# Antibody Fv changes against a Caldilinea head-tail adaptor protein

A tryptophan on a β-strand, with two helical alanines nearby, marked this site on the head-tail adaptor protein of Caldilinea sp. Structures and binding changes alike came from computer prediction, not from lab measurements.

Target sequence: MASSVVGKNQAATAFNKVWRMLGKPTLSIVVPISEWVLPTGVNYSRHYDQFVDENGVAVNVDWASQPSLSSPFLTRQAPRSVRLQLPGQSTVNEMTVVLPWSSIAQERIAAAWGVNINGQIYRVRSWECQPAGVDDPASIAVQLAEENR

Starting Fv: VH: DVQLQESGPSLVKPSQTLSLTCSVTGDSVSRGEWSWIRKFPGNRLEYMGYVNGNGNAYYNPSLKSRISITRDTSKNQYYLDLNSVTTEDTATYYCANLDKFYWGQGTLVTVSA VL: DIVLTQSPATLSVTPGNSVSLSCRASQSIYNKLHWYQQKSHESPRLLIKYAEIRDSGIPSRFRGRGRGTRFRLSINSVETEDFGMYFCQQSDSQPYTFGGGTKLEIK

Modelled complex:
């Protein structure tokens, strides 16, 4: 809310109070693809947003084995379904979460491949520091979309 | 302390092939996407394409019939070949990795009869 | 291709004053916009990554903001070493593209 030091401290206190009441939920911010350890002969194709083997064939790479950063979070906007693909339309859960700000968390979210919440991977669609435009924000709001198969 | 360094001729005649080498130290070309970018006189930047660690390449459609980007993982180098150059290909050429924000120093290549 | 339109093309400023440079994308690129400074005969220097994050060692007088299609780079209290060219670059989709640049020069 406020951009002053007082407003930041009040926001952090409010976050921690709710966070403790909800059982201290955490998420994992999965490192960017450039830091993944990939199987031999597998590379990421940014053009097609997929992993490919030496023959250009799509392969599945286990995101769960890759390094991550743990962070507290609270849900600001509950998951909701949106249409994502055509034809054979599918739905994707979108949600908004809020994390405490740190320079490390901001960099990890900005570069992240995805965010793991209770075993479900979400891709980061966008993020925004709150308040915006200051050196030392209180929090990061992150818009997430569930990774479709 | 990752370093990218371009090397190759500074003068190429029209209709010839422009060939450049990027030598990478501190990181491996066997993974990731390794790009070439050029800056024309007048400060216009153009992304040319990349090669990945598997040797698969992506080329900007504006150059697709003339460009080849390859790599040699044993030498930790990757290469640009640009065919049938004209004076309009005069530019400073950079190797780069734009996921990790590495840039080489750049090398000016002049295409002149 | 995603077009990045930078404005103004040239920005004249007296050292000590503050300026703001604009970059507009032809479609949403989310936060995937990066700002570079380039001085004569040098390679591009990353200033701001992902719209808002200063690269290591970049002075706090440089600030980025924006999301979607509209982005700004602010330089608070311009210093003499800040004069040069500034480019925005998007990494949302291939081919990656660069803006046409803003020349920051002494008034």
């Amino acid at each position: 809310m406020a951009s002053s030091v007082v407003g930041k401290n009040q926001a952090a206190t409010a976050f921690n109070k709710v966070w403790r009441m909800l059982g201290k939920p955490t998420l994992s911010i999965v490192v960017p693809i450039s830091e993944w350890v990939l199987p031999t002969g597998v590379n990421y194709s940014r053009h097609y947003d997929q992993f490919v083997d030496e023959n250009g064939v799509a392969v599945n790479v286990d995101w769960a084995s890759q390094p991550s950063l743990s962070s507290p979070f609270l849900t600001r906007q509950a998951p909701r379904s949106v249409r994502l693909q055509l034809p054979g339309q599918s739905t994707v859960n979108e949600m908004t979460v809020v994390l405490p700000w740190s320079s490390i968390a901001q960099e990890r979210i900005a570069a992240a491949w995805g965010v793991n919440i209770n075993g479900q991977i979400y891709r980061v669609r966008s993020w925004e520091c709150q308040p915006a435009g200051v050196d030392d924000p209180a929090s990061i709001a992150v818009q997430l979309a569930e990774e479709n198969r | 302390d990752v370093q990218l360094q371009e090397s190759g001729p500074s003068l190429v005649k029209p209709s010839q092939t422009l060939s450049l080498t990027c030598s990478v130290t501190g990181d491996s070309v066997s993974r990731g996407e390794w790009s070439w970018i050029r800056k024309f006189p007048g400060n216009r930047l153009e992304y040319m394409g990349y090669v990945n660690g598997n040797g698969n390449a992506y080329y900007n459609p504006s150059l697709k019939s003339r460009i080849s980007i390859t790599r040699d993982t044993s030498k930790n180098q990757y290469y640009l070949d640009l065919n049938s150059v004209t004076t309009e290909d005069t530019a400073t050429y950079y190797c780069a990795n734009l996921d990790k924000f590495y840039w080489g120093q750049g090398t000016l290549v002049t295409v002149s009869a | 291709d995603i077009v990045l339109t930078q404005s103004p093309a040239t920005l004249s400023v007296t050292p000590g004053n503050s300026v703001s440079l604009s970059c507009r994308a032809s479609q949403s690129i989310y936060n995937k916009l990066h700002w570079y400074q380039q001085k004569s005969h040098e390679s591009p220097r990353l200033l701001i990554k992902y719209a808002e994050i200063r690269d290591s060692g970049i002075p706090s007088r440089f600030r980025g903001r924006g999301r979607g299609t509209r982005f700004r780079l602010s330089i608070n209290s311009v210093e003499t070493e800040d004069f040069g060219m500034y480019f925005c670059q998007q990494s949302d989709s291939q081919p990656y593209t660069f803006g046409g640049g803003t020349k920051l020069e002494i008034k």

HC and LC denote the binder's heavy and light chains, each numbered sequentially, and residues without a chain label belong to the target.

At the start, LC N31 and LC I53 lay against the tryptophan, W127, and LC Y50 covered A110 and A111. Basic LC residues formed salt bridges with E107, E128 and D135, while the HC loops engaged mainly N43 and R46.

## Round 1: HC N54L

HC N54L, in CDR-H2, was predicted to be neutral and was not kept. The asparagine had hydrogen-bonded to N43 and the G41 backbone, whereas leucine rested against V42 and N43. The added packing may have offset the lost polar bonds.

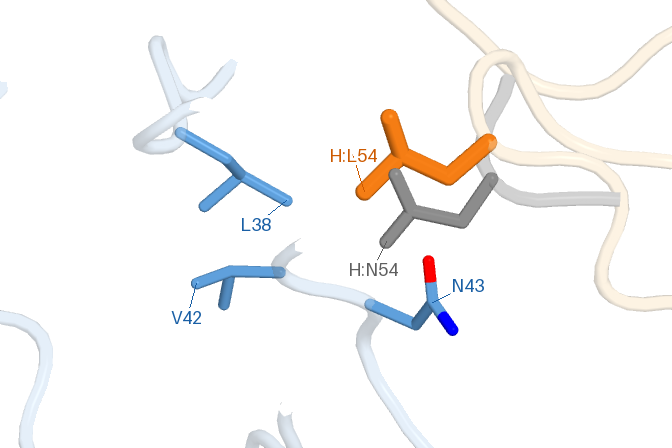
HC N54L near L38, V42 and N43, with the old side chain in gray overlaid on the new pose, the new one in orange and target residues in blue. Only one of the repeated predictions is pictured each time, with dashes for its possible hydrogen bonds; the text follows the consensus of the predictions, so the two can differ.

## Round 2: HC Y58V

HC Y58V, also in CDR-H2, was predicted to boost binding and gave the best design so far. Tyrosine had only grazed H47, and valine made no lasting target contact. Elsewhere, the HC S30 backbone gained a hydrogen bond to N43 and HC E33 settled against R46, so the smaller side chain may have helped indirectly.

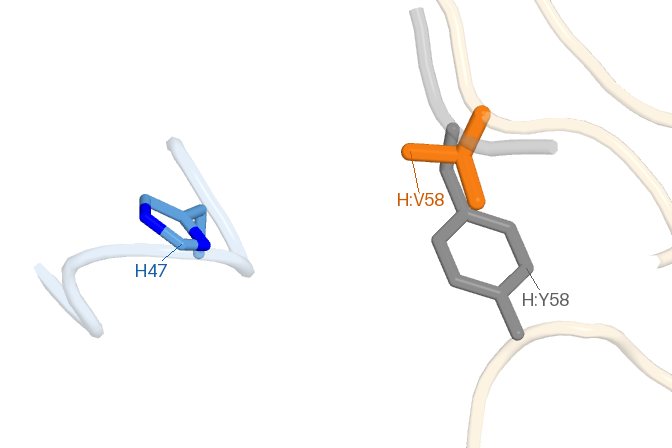
HC Y58V beside target H47.

## Round 3: LC Q94S

In CDR-L3, LC Q94S was predicted to be tolerated but was not carried forward. Glutamine had leaned on R46, which the shorter serine scarcely reached. LC Y96 came to lie against R46, perhaps making up the difference.

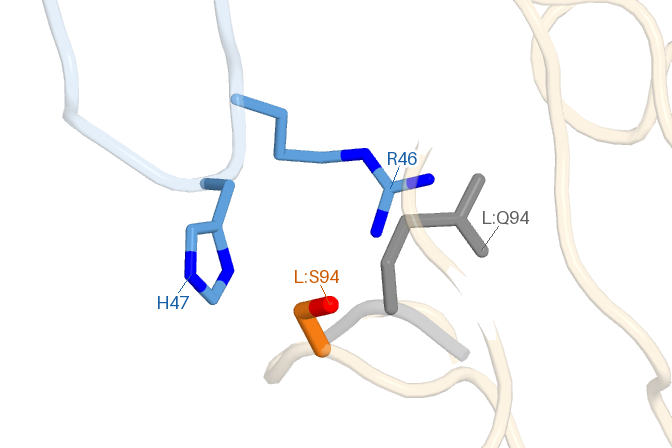
LC Q94S with target R46 and H47.

## Round 4: LC Y30R

LC Y30R, in CDR-L1, scored level with the best design so far, which stayed in place. Tyrosine had brushed R125, and arginine brushed V124, suggesting a peripheral position. A new hydrogen bond from LC K32 to the A110 backbone brought no evident gain.

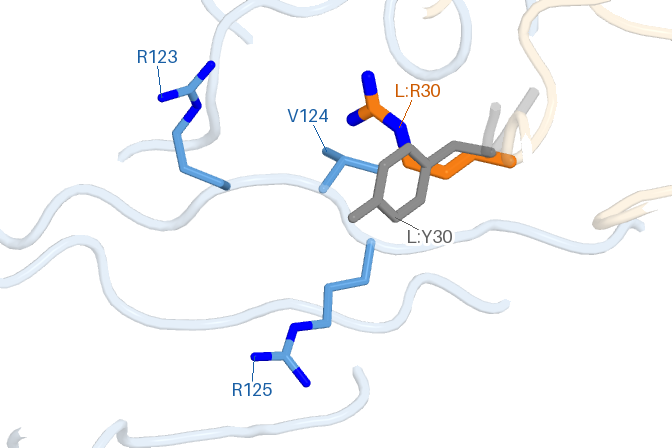
LC Y30R alongside target R123, V124 and R125.

## Round 5: HC Y50R

The CDR-H2 change HC Y50R was predicted to diminish binding and was dropped. A faint contact with R46 gave way to one with N43, and the pose shifted. The backbones of HC S30 and HC G32 lost their hydrogen bonds to N43, and HC E33 lay against S34 instead of R46. New bonds reached the E35 and L38 backbones, so the contacts gave no clear cause.

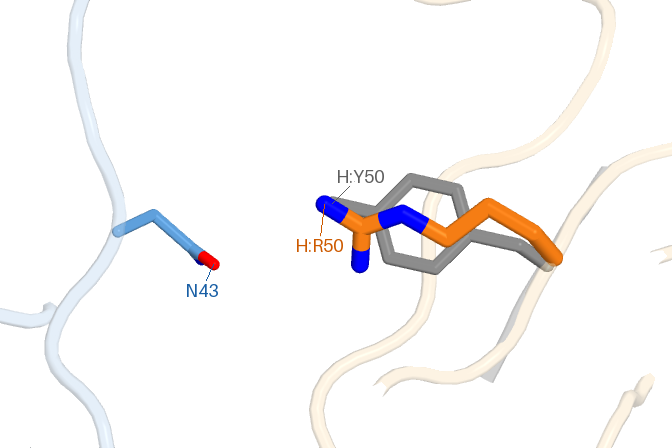
HC Y50R near target N43, with the old binder overlaid on the new pose.

## Round 6: HC D99S

With HC D99S in CDR-H3, the Fv was expected to be a weaker binder, and the change was discarded. Aspartate had by then only skimmed S34 and R46. Serine hydrogen-bonded to S34, but the pose moved and shed the same contacts as in round 5. Removing a negative charge near R46 may have cost more than the new bond returned.

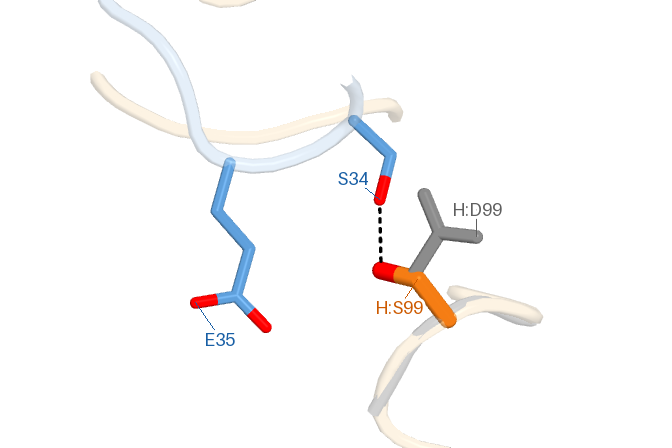
HC D99S near target S34 and E35, with the old binder overlaid on the new pose.

## Round 7: HC R31K, LC N31Y, LC K49P and LC Q94K

Together, HC R31K, LC N31Y, LC K49P and LC Q94K were predicted to be severely damaging and were rejected. No reliable pose emerged. Previously, HC R31 and LC N31 had lightly touched N43 and W127 respectively, LC Q94 had met R46, and framework LC K49 had formed a salt bridge with E107. Proline cannot make that bridge and can distort a strand, but no single change could be blamed.

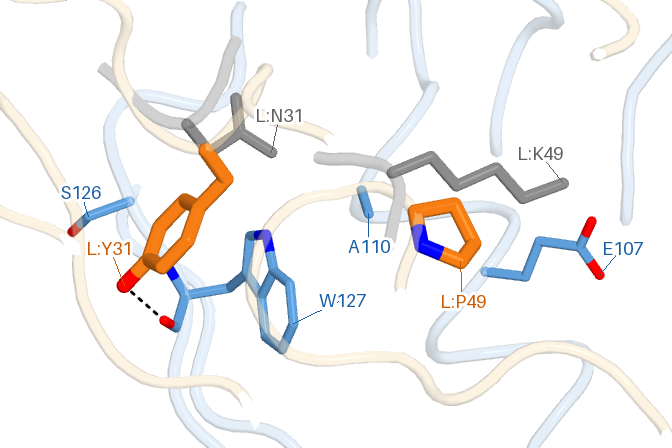
LC N31Y and LC K49P with target E107, A110, S126 and W127.

## Round 8: HC R31F, HC Y50M, HC G53M and HC N54H

The variant combining HC R31F, HC Y50M, HC G53M and HC N54H scored far below the best design so far and was set aside. It could not be placed with confidence. HC N54 had bonded to N43 and the backbones of target G41, V52 and D53, while the other three made marginal contacts. Crowding of CDR-H1 and CDR-H2 around N43 was one possible cause.

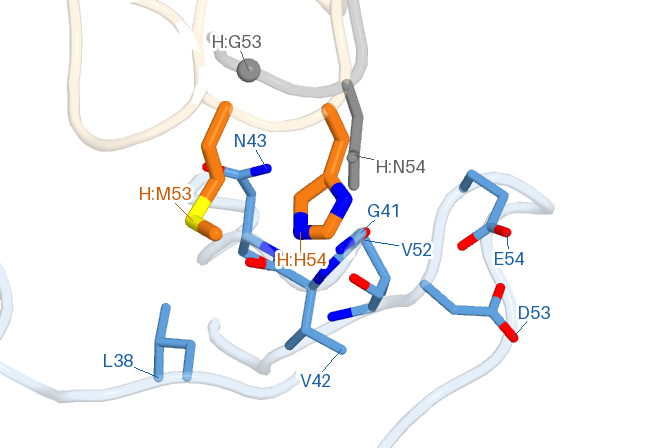
HC N54H and HC G53M overlaid on the earlier pose, near target G41, N43, V52 and D53.

## Round 9: HC R31K, HC D99E, LC Y30R and LC N31Q

As a set, HC R31K, HC D99E, LC Y30R and LC N31Q were predicted to be beneficial, and all were carried forward. HC E99 pressed against S34, and LC Q31 lay along S126 and W127, hydrogen-bonding to the latter's backbone. Both are one methylene longer than their predecessors, which had made only glancing contacts. HC K31 and LC R30 stayed peripheral.

Extra reach may have helped, though the credit could not be divided. The pose also shifted, and HC N52 bonded to N43. The contacts lost in rounds 5 and 6 vanished here too, so they were apparently dispensable.

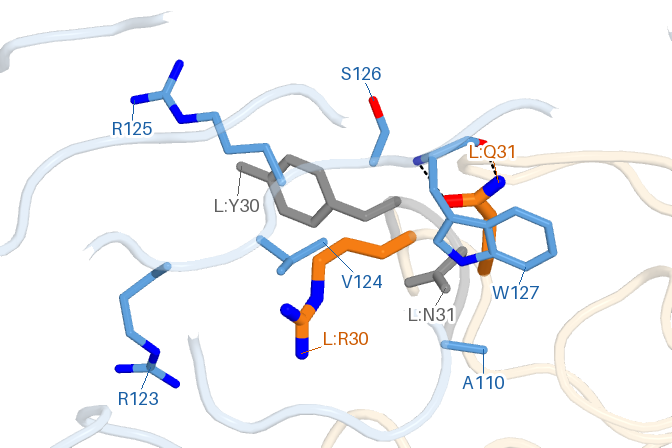
LC N31Q and LC Y30R with target A110 and R123 through W127.

## Round 10: HC N52F, LC R30H, LC K49R and LC Y50L

Combining HC N52F, LC R30H, LC K49R and LC Y50L was predicted to diminish binding sharply, and none was kept. The changes struck the residues that bonded to N43, paired with E107 and covered A110 and A111. Without a trustworthy pose, it was unclear which contacts had suffered.

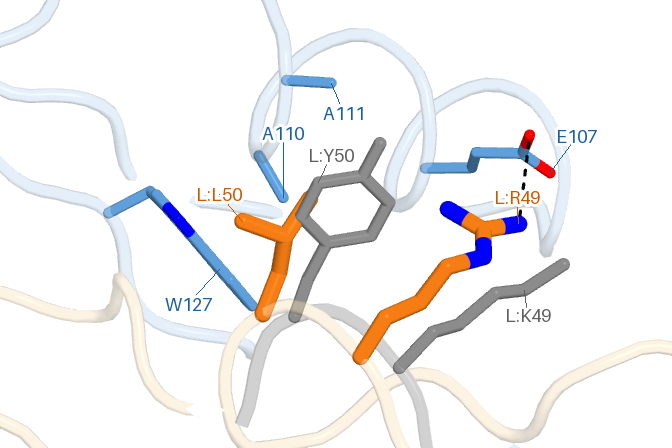
LC Y50L and LC K49R with target E107, A110, A111 and W127.

## Round 11: HC N52L

HC N52L, in CDR-H2, was predicted to be neutral and was not adopted. Leucine replaced the hydrogen bond to N43 with packing. R46 gained a salt bridge from HC E99 and a hydrogen bond from LC Y96, while some packing at S34 and E107 disappeared, plausibly an even trade.

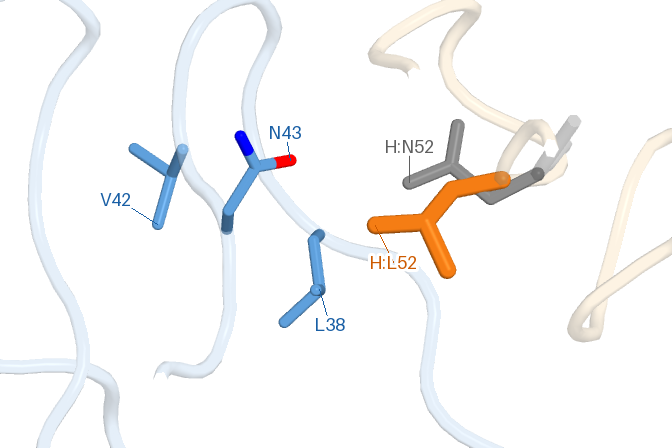
HC N52L beside target L38, V42 and N43.

## Round 12: LC K32W, LC E52L, LC I53R and LC Y96Q

An Fv carrying LC K32W, LC E52L, LC I53R and LC Y96Q was expected to be a much weaker binder and was dropped. Its pose was uncertain. LC K32 had bonded to the A110 backbone, and LC Y96 had grazed R46. In CDR-L2, LC E52 and LC I53 had both rested on W127, the latter also meeting Q106 and E107. A long, charged arginine might fit that spot poorly, but it was not tested alone.

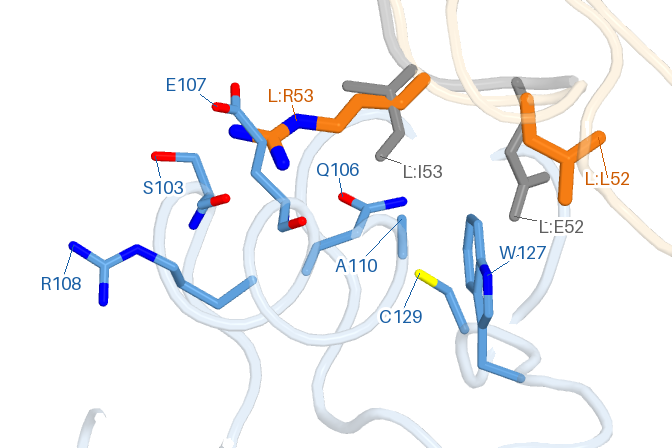
LC I53R and LC E52L overlaid on the earlier pose, near target Q106, E107 and W127.

## Round 13: LC Y50I

On its own, LC Y50I in CDR-L2 was predicted to be strongly deleterious, and the tyrosine stayed. Isoleucine still contacted A110 and A111, but the pose shifted, rearranging HC contacts around S34, L38 and N43. Small alanines leave a shallow surface, which a flat ring probably covered better than a branched side chain could.

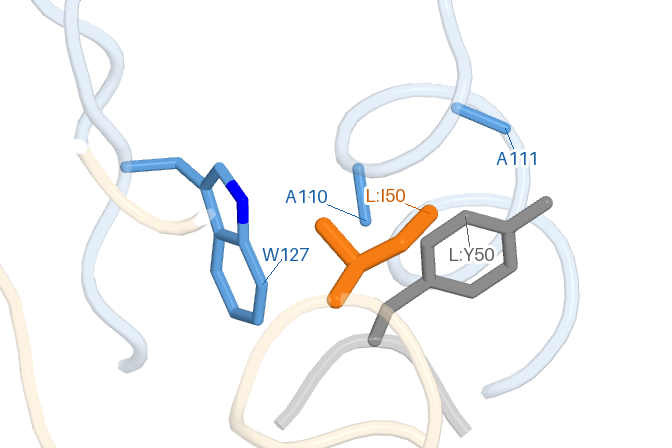
LC Y50I with target A110, A111 and W127.

## Round 14: HC N54R

HC N54R scored about the same as the best design so far and was not retained. Asparagine had by then bonded to the L38 and P39 backbones, and arginine kept the L38 bond. As in round 1, the exact hydrogen bonds here seemed to matter little.

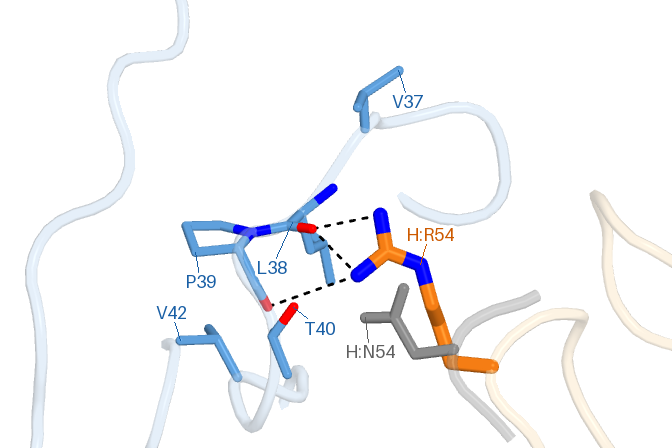
HC N54R near target L38, P39 and V42.

## Round 15: LC R30L

LC R30L was predicted to be tolerated, leaving the best design so far unchanged. Arginine had skimmed V124 and R125, and leucine skimmed only R125, again suggesting an edge position. Hydrogen bonds from HC N52 to N43 and from LC K32 to A110 were lost without apparent cost.

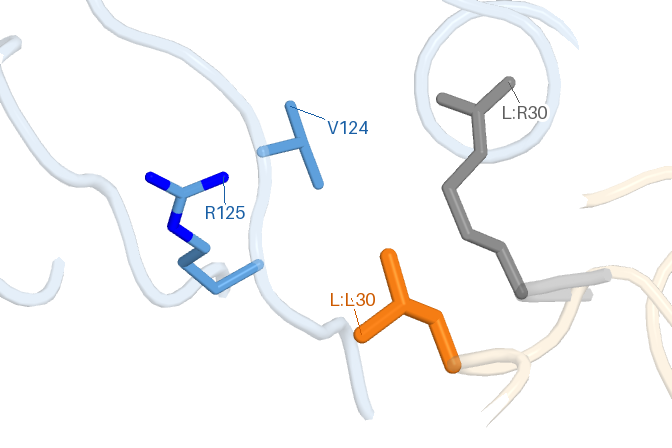
LC R30L beside target V124 and R125.

## Round 16: LC Q31W

LC Q31W, in CDR-L1, was predicted to be advantageous and was kept. Glutamine had contacted S126 and W127, whereas tryptophan spread across A110, V124, R125, S126 and W127. It gave up the hydrogen bond to the W127 backbone and made one to the A110 backbone, which LC K32 released. The indole likely helped by spanning helix and strand while still offering a hydrogen-bond donor.

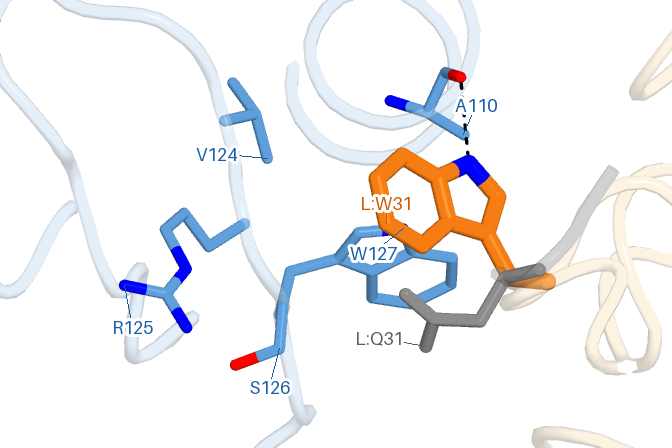
LC Q31W with target A110 and V124 through W127.

## The design with HC R31K, HC Y58V, HC D99E, LC Y30R and LC N31W

Round 16 produced the overall best design. It had a confidently modelled interface and was expected to be a far stronger binder than the starting Fv.

Final Fv: VH: DVQLQESGPSLVKPSQTLSLTCSVTGDSVSKGEWSWIRKFPGNRLEYMGYVNGNGNAVYNPSLKSRISITRDTSKNQYYLDLNSVTTEDTATYYCANLEKFYWGQGTLVTVSA VL: DIVLTQSPATLSVTPGNSVSLSCRASQSIRWKLHWYQQKSHESPRLLIKYAEIRDSGIPSRFRGRGRGTRFRLSINSVETEDFGMYFCQQSDSQPYTFGGGTKLEIK

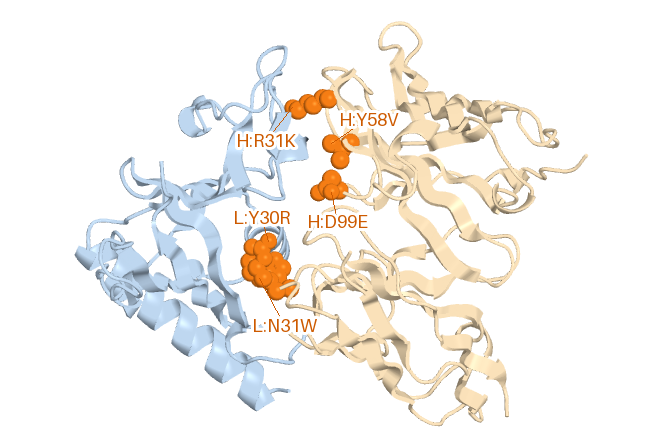
The whole final complex, with the target in pale blue, the binder in pale orange and side chains that differ from the start as orange spheres.

## What the target wanted from a binder

The predictions favored two aromatics: tryptophan at LC 31, reaching from A110 to the V124–W127 strand, and tyrosine at LC 50, over A110 and A111. Single changes supported both. Around them, LC E52 and LC I53 lay against W127, and basic residues met the target's acids: LC K49 with E107, LC R67 with E128, and LC R54 and LC R63 with D135. None of these supporting residues was changed alone.

On the HC side, the predictions favored valine over tyrosine at HC 58 and appeared to prefer an acid at HC 99, near S34 and R46. HC E33 paired with R46, and HC N52 and HC N56 met N43. HC 52, HC 54, LC 30 and LC 94 accepted single changes without predicted gain.

The changes to avoid were isoleucine at LC 50, arginine at HC 50 and serine at HC 99. Sets that altered the shape or charge of several contact residues at once usually scored far lower, while the favored set kept the acid at HC 99 and the amide at LC 31 and lengthened both.